Scientist: The target is a NIPSNAP domain-containing protein from a Planctomycetaceae bacterium.

Target sequence: MTVTRRQMMQATAWSGAVGLAISAPREACSTEKTSSSQPMLLQIYFQVAPQLAADFETNYTESYVPALRKQDGYLRSNLLRLFPEQTAQEIEAKATEFNYQMELVFDTEENRRKWVASAEHTVAWPRTIEMAGKVAWRGFDIVGKDQNSQ

Starting minibinder: MSEEELEDLEVRIQAPAMRRQVERIAAEGGSPEEQLRRVLEELESKARAFEPPSVVYEYYIAQARELARRMSPSEAIAELLRMLRAQ

Structure prediction before any mutation:
């Protein structure tokens, strides 16, 4: 039996005021906070089982990046794989439960939020996180930059 | 895309993803009790990876918990998978 999202909301009844979210437009207050056109970086941390690592990396290249490239304000991204244990020990790195990190850069936080609300994100994000156990993130304003040419 | 179309897309994407997650956990071994615990933990974690938390994940978490109250862990996992496959 196919269940609609509306039916899912009604059935869980425990969303509290969420079922009334339309009547509480707190989203407008969040919009007021995006007046700055400051470039930003989002770091997303993933715990990916070894047997899924290749598929996770392929998903970034073949699915996630194409979705990002359609977005206004998307500047660049990287997918990072944590050093193997021996290399991490050699550089005295702190232990972490996350073995992958994605970094996304947008020209403004407003455009990153448009990405999060987009149909492309609706497809790409669930596909990405299904390959991870834990997921976490942090956002940063980019307040300085340097690049060594060549 | 309309709000209704986007909501339908969420279900069409997230339900199969959830099904695959449950199938992976069931294939990893362990007792049915341990598998059900991992299913609930993983689905709960994934619901919070959305802002606001995923309605679709929260619905199936609630279904899984209700099933667990009424039947054995192995039966609950099988019924949860049947529901997700029918979606």
């Amino acid at each position: 039996m196919t269940v609609t999202r509306r039916q899912m909301m009604q059935a869980t009844a425990w969303s509290g005021a969420v079922g009334l979210a339309i009547s509480a437009p707190r989203e407008a207050c969040s919009t007021e906070k995006t007046s700055s056109s400051q470039p930003m970086l989002l770091q997303i941390y993933f715990q990916v089982a070894p047997q899924l690592a290749a598929d996770f990396e392929t998903n970034y290249t073949e699915s996630y990046v194409p979705a990002l490239r359609k977005q206004d304000g998307y500047l660049r991204s990287n997918l990072l794989r944590l050093f193997p244990e021996q290399t991490a020990q050699e550089i005295e790195a702190k232990a972490t439960e996350f073995n992958y990190q994605m970094e996304l850069v947008f020209d403004t936080e407003e455009n990153r939020r448009k990405w999060v609300a987009s149909a492309e994100h609706t497809v790409a994000w669930p596909r990405t996180i299904e390959m991870a156990g834990k997921v976490a993130w942090r956002g940063f304003d980019i307040v300085g930059k340097d690049q060594n040419s060549q | 895309m309309s709000e209704e179309e986007l909501e339908d897309l969420e279900v069409r994407i997230q339900a199969p993803a959830m099904r695959r997650q449950v199938e992976r956990i069931a294939a990893e071994g362990g007792s049915p009790e341990e598998q059900l615990r991992r299913v609930l933990e993983e689905l709960e974690s994934k619901a919070r990876a959305f802002e606001p938390p995923s309605v679709v994940y929260e619905y199936y978490i609630a279904q899984a918990r209700e099933l667990a109250r009424r039947m054995s862990p192995s039966e609950a996992i099988a019924e949860l998978l049947r529901m997700l496959r029918a979606q």

All structures and binding effects here are computed rather than measured.

The first candidate carries K46→W and Q87→F. Binder K46 rests on target I129 and hydrogen-bonds to the A132 backbone, while binder Q87 touches target T2 and bonds to the V3 backbone. Does the pair favour or disfavour binding?

Colleague: It strongly disfavours predicted binding, and no reliable pose emerges. Both substitutions trade a backbone-bonding side chain for a bulky aromatic, so either could be responsible. The starting design remains the incumbent.

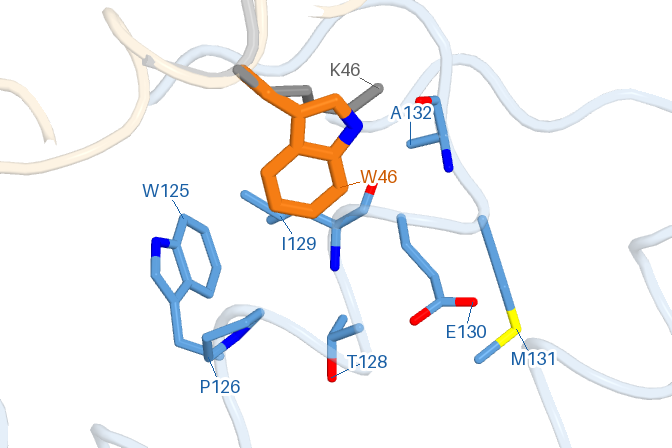
K46→W overlaid on the earlier pose near target I129 and A132, with the old side chain gray, the new one orange and target residues blue. Throughout, dashed lines are the polar contacts of just the one model drawn; the text counts only contacts that most of the models share.

Scientist: Binder A17 and R20, in the first helix, both touch target E130, R20 through a salt bridge. Do A17→M and R20→N tend to improve or spoil binding?

Colleague: They improve it in the prediction and are carried forward. M17 spans target P126, I129 and E130, while N20 only grazes E130. Binder E51 gains a salt bridge to target R112, though binder Q14 loses its contact and R24 a hydrogen bond. Methionine's wider nonpolar reach may outweigh the losses, but its effect is not isolated.

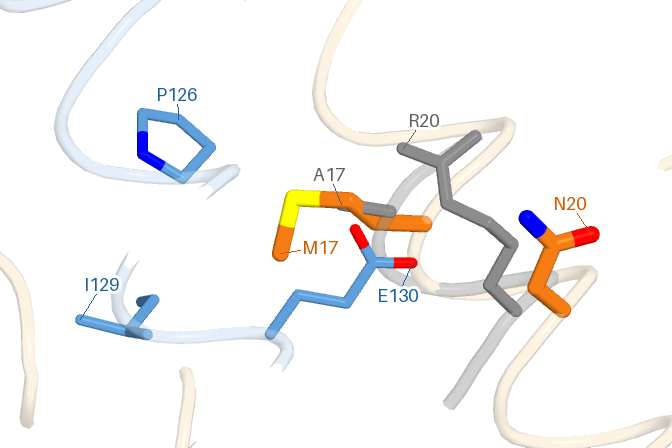
A17→M and R20→N beside target P126, I129 and E130.

Scientist: In the binder's third helix, V55 sits against target R5, M8 and M9, and Y60 against M8. What happens with V55→L and Y60→E?

Colleague: Predicted binding deteriorates sharply, with no dependable placement, so the incumbent stays. Glutamate may suit the greasy M8 poorly, or branched leucine may fit badly.

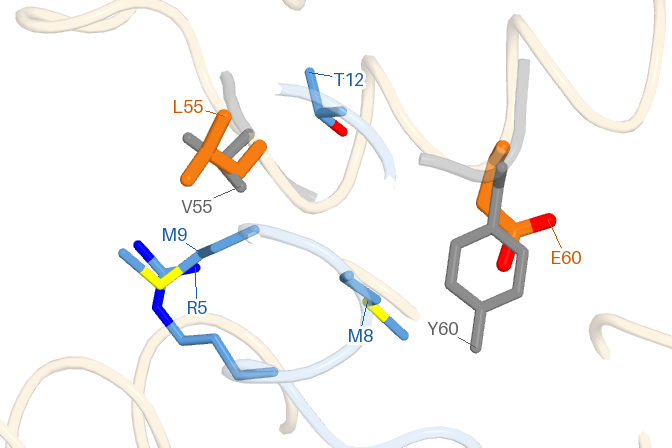
V55→L and Y60→E near target R5, M8 and M9.

Scientist: Binder L9 touches target A119, T122 and V123, and binder E10 touches T122 and salt-bridges target R5. True or false: L9→A with E10→L changes binding very little.

Colleague: False; modelled binding is far worse, and the pair is dropped. The pose becomes uncertain, plausibly because nonpolar bulk and a charge pair disappear together.

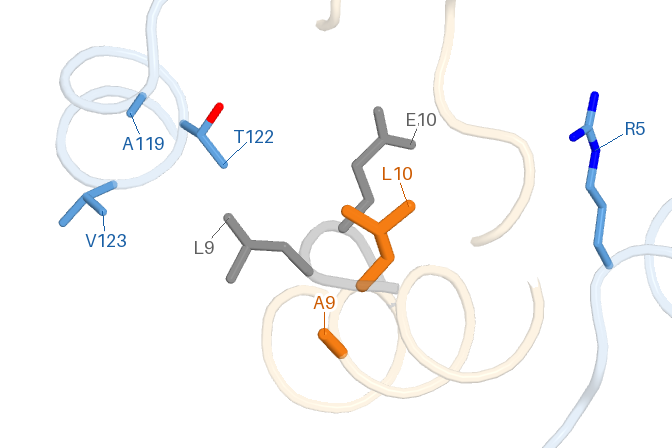
L9→A and E10→L near target R5, A119, T122 and V123.

Scientist: Binder A49, in the second helix, lies against target V135, and its backbone hydrogen-bonds to target W125. Is A49→E tolerated without loss of affinity?

Colleague: No, much predicted affinity is lost, and alanine stays. No convincing complex forms, which suggests that this close, nonpolar spot cannot take a longer, charged side chain.

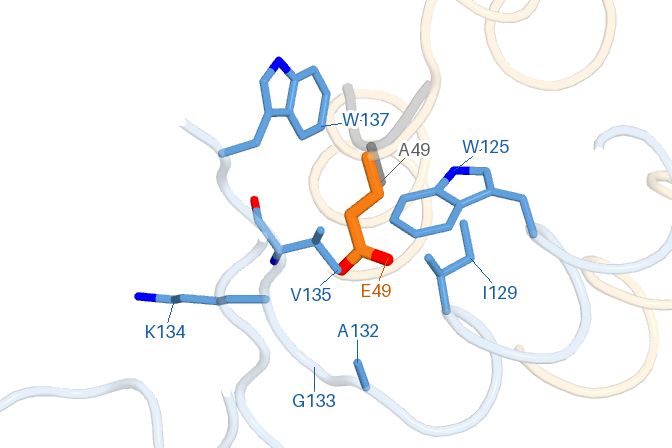
A49→E overlaid on the earlier pose near target W125, V135 and W137.

Scientist: Binder M17 covers target P126, I129 and E130. Does M17→Y bind more tightly or more loosely than the incumbent?

Colleague: Far more loosely, by prediction, and without a trustworthy pose. A rigid ring probably cannot follow this surface as flexible methionine does, so M17 is kept.

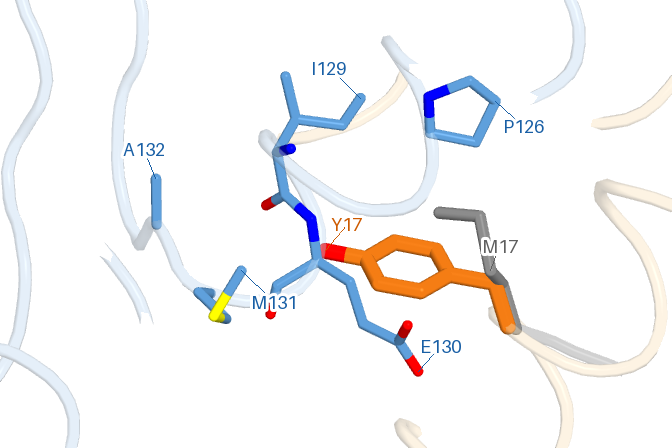
M17→Y overlaid on the earlier pose near target P126, I129 and E130.

Scientist: Binder L6, early in the first helix, touches target A119 and T122. Does L6→K favour or disfavour binding?

Colleague: It favours computed binding and joins the incumbent. K6 contacts target A117 instead. Its amine may suit the exposed backbone carbonyls near the end of that target helix.

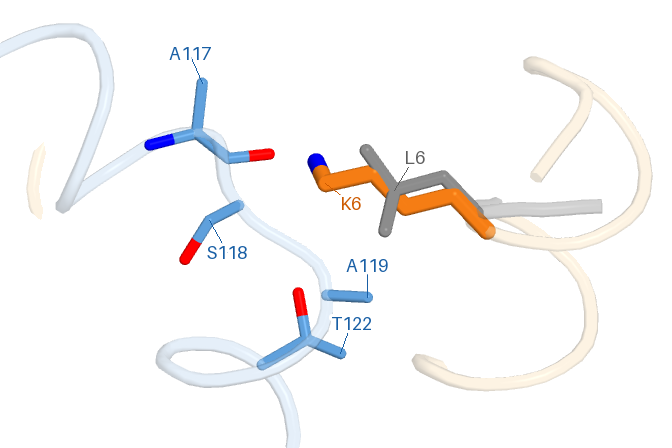
L6→K beside target A117, A119 and T122.

Scientist: Binder M17 still lies on target P126, I129 and E130, and binder E58 just brushes target T12. Do M17→K and E58→D improve or spoil binding?

Colleague: They spoil it badly in the model, leaving no credible pose, and are discarded. Despite the nearby E130, lysine may be too polar for the proline and isoleucine, although D58 could contribute.

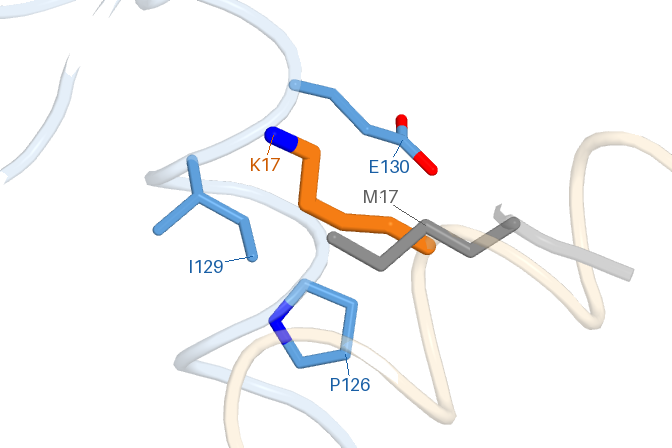
M17→K near target P126, I129 and E130.

Scientist: Binder F50, in a loop, nestles against target W125, P126 and I129. What happens with F50→Y?

Colleague: Binding is predicted to deteriorate, so phenylalanine stays. Y50 touches the same residues, but binder M17 loses target I129. The added hydroxyl may disturb this shared nonpolar patch.

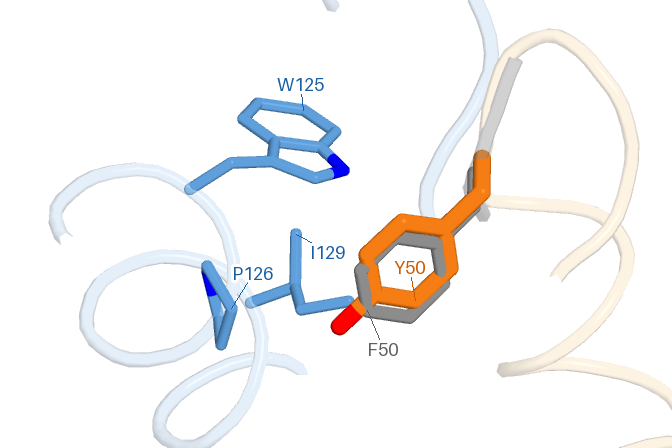
F50→Y against target W125, P126 and I129.

Scientist: Binder E7 salt-bridges target R5, and binder V56 touches target M8. True or false: E7→R with V56→K changes binding very little.

Colleague: False; expected binding falls steeply, and the incumbent stands. No placement is reliable. Possible reasons are repulsion between the two arginines and a charge placed against M8.

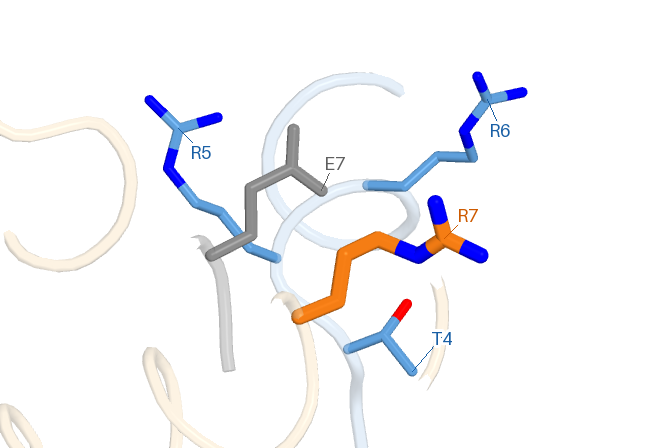
E7→R overlaid on the earlier pose near target T4, R5 and R6.

Scientist: Binder K6 touches target A117. Is K6→M tolerated without loss of affinity?

Colleague: No, predicted affinity drops, and lysine is retained. M6 moves to target S118 and A119; binder L9 gains A119, while binder E51 loses target V116. Both leucine and methionine trail lysine, suggesting that its charged tip matters.

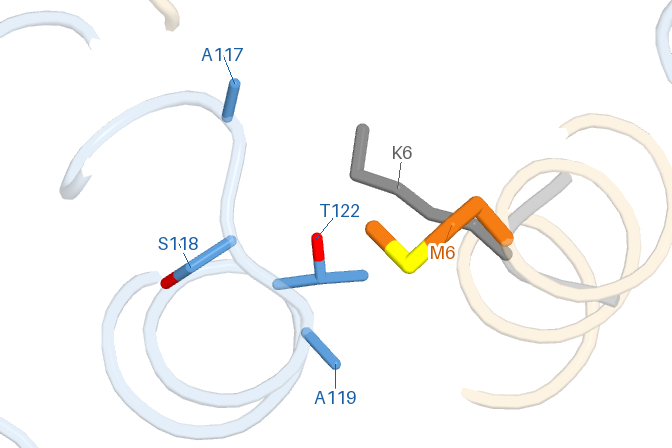
K6→M near target A117, S118 and A119.

Scientist: Binder N20 hardly reaches target E130, and binder V55 contacts target R5, M8 and M9. With N20→R and V55→Q, is binding tighter or looser?

Colleague: Tighter, as modelled, and this candidate becomes the incumbent. R20 recovers its salt bridge to E130, while Q55 keeps only M9. Binder K46 gains a hydrogen bond to the target's I129 backbone, and binder A49 regains target V135. The restored charge pair is a plausible cause, but neither substitution appears alone.

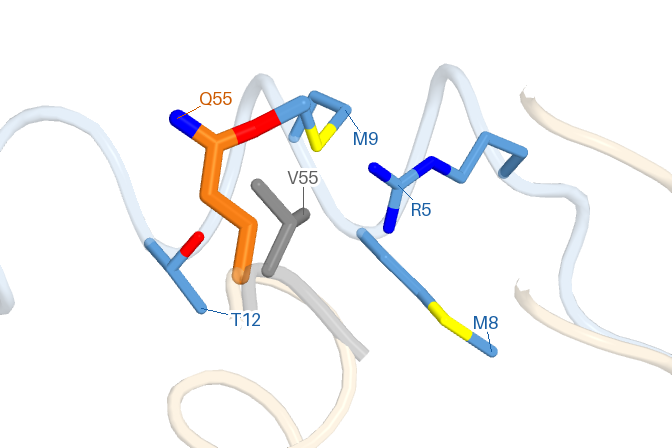
V55→Q near target R5, M8 and M9.

Scientist: Binder E7 rests on target R5, and binder F50 on target W125, P126 and I129. Do E7→Y and F50→T favour or disfavour binding?

Colleague: They heavily disfavour it in the prediction and are set aside. The pose shifts: Y7 finds no lasting contact, and T50 only hydrogen-bonds to W125. Binder Q14 picks up P126, but binder V11 loses target M8, M17 loses I129, and K46 loses its bond to the I129 backbone. Removing the phenyl ring may unseat the binder, though Y7 could share the blame.

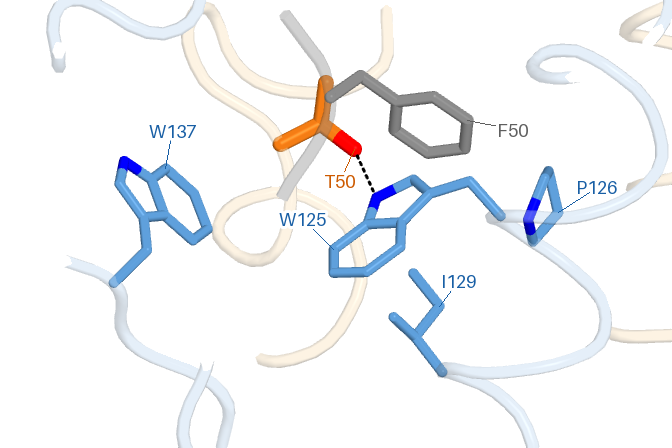
F50→T near target W125, P126 and I129.

Scientist: Binder M1 touches target A119, and binder R48 skims target W137. Do M1→V and R48→E improve or spoil binding?

Colleague: They seem to do neither in the model, so the incumbent is unchanged. V1 and E48 make the same contacts as before, and binder Q87 gains target T2. Both positions are probably peripheral.

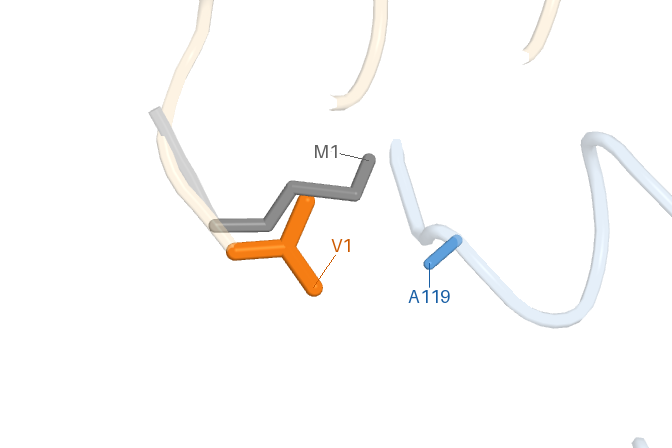
M1→V beside target A119.

Scientist: At the binder's ends, M1 touches target A119, while Q87 now only grazes target T2, V3 and M8. What happens with M1→Y and Q87→R?

Colleague: Computed binding deteriorates, and neither is adopted. Y1 keeps A119, R87 hydrogen-bonds to the V3 backbone, and binder I13 gains target T122. These contacts do not explain the decline.

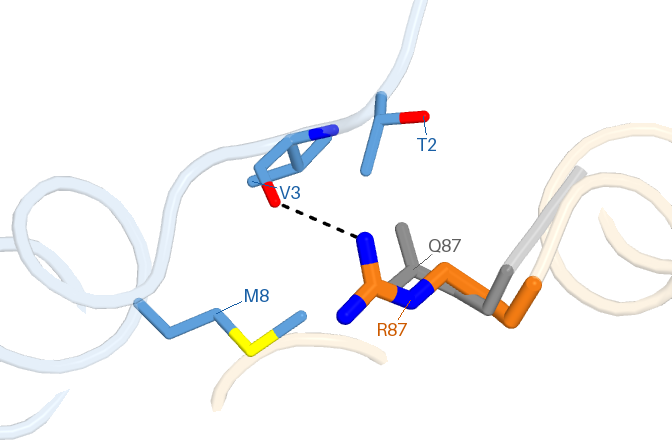
Q87→R near target T2, V3 and M8.

Scientist: Binder E10 salt-bridges target R5, and binder R48 lies at the edge of target W137. True or false: E10→Y with R48→W changes binding very little.

Colleague: False; predicted binding is much weaker, so both are dropped. Y10 rests on target T122 without the salt bridge, and W48 still scarcely meets W137. Losing the charge pair is the likelier cause, consistent with the earlier candidate containing E10→L, though neither isolates it.

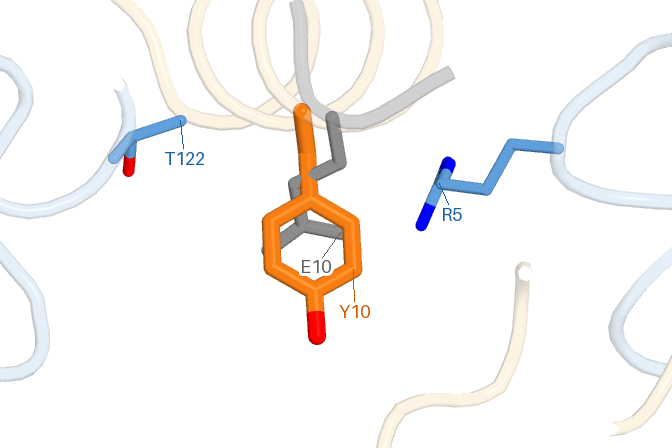
E10→Y near target R5 and T122.

Scientist: Which design comes out best, and what does this target want?

Colleague: The best carries L6→K, A17→M and V55→Q, with arginine back at position 20. It is predicted to bind far better than the start, with a confidently modelled interface.

Final sequence: MSEEEKEDLEVRIQAPMMRRQVERIAAEGGSPEEQLRRVLEELESKARAFEPPSQVYEYYIAQARELARRMSPSEAIAELLRMLRAQ

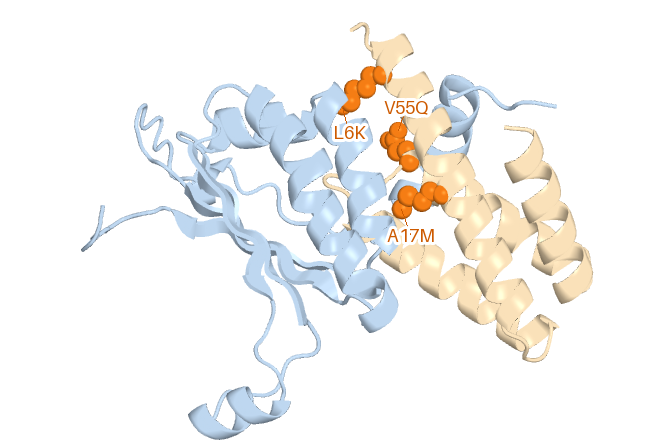
The final complex, with the target pale blue, the binder pale orange and side chains that differ from the start as orange spheres.

Colleague: The predictions favour nonpolar cover for target W125, P126 and I129, supplied by binder F50 and flexible M17, with small A49 against target V135. Binder L9 covers target T122 and V123. Binder V11, V56, Y59 and Y60 surround target M8, with Q55 beside M9.

Around these patches, the favoured design pairs opposite charges: binder E10 with target R5, R20 with E130, and E51 with R112. Its lysines hydrogen-bond to the target backbone, K6 at A117 and K46 at I129, A132 and G133.

Single substitutions argue against tyrosine at binder positions 17 and 50, glutamate at 49, and leucine or methionine at 6. Paired ones suggest, less firmly, avoiding the loss of binder E10 or K46, added positive charge near target R5, and charged side chains against target M8.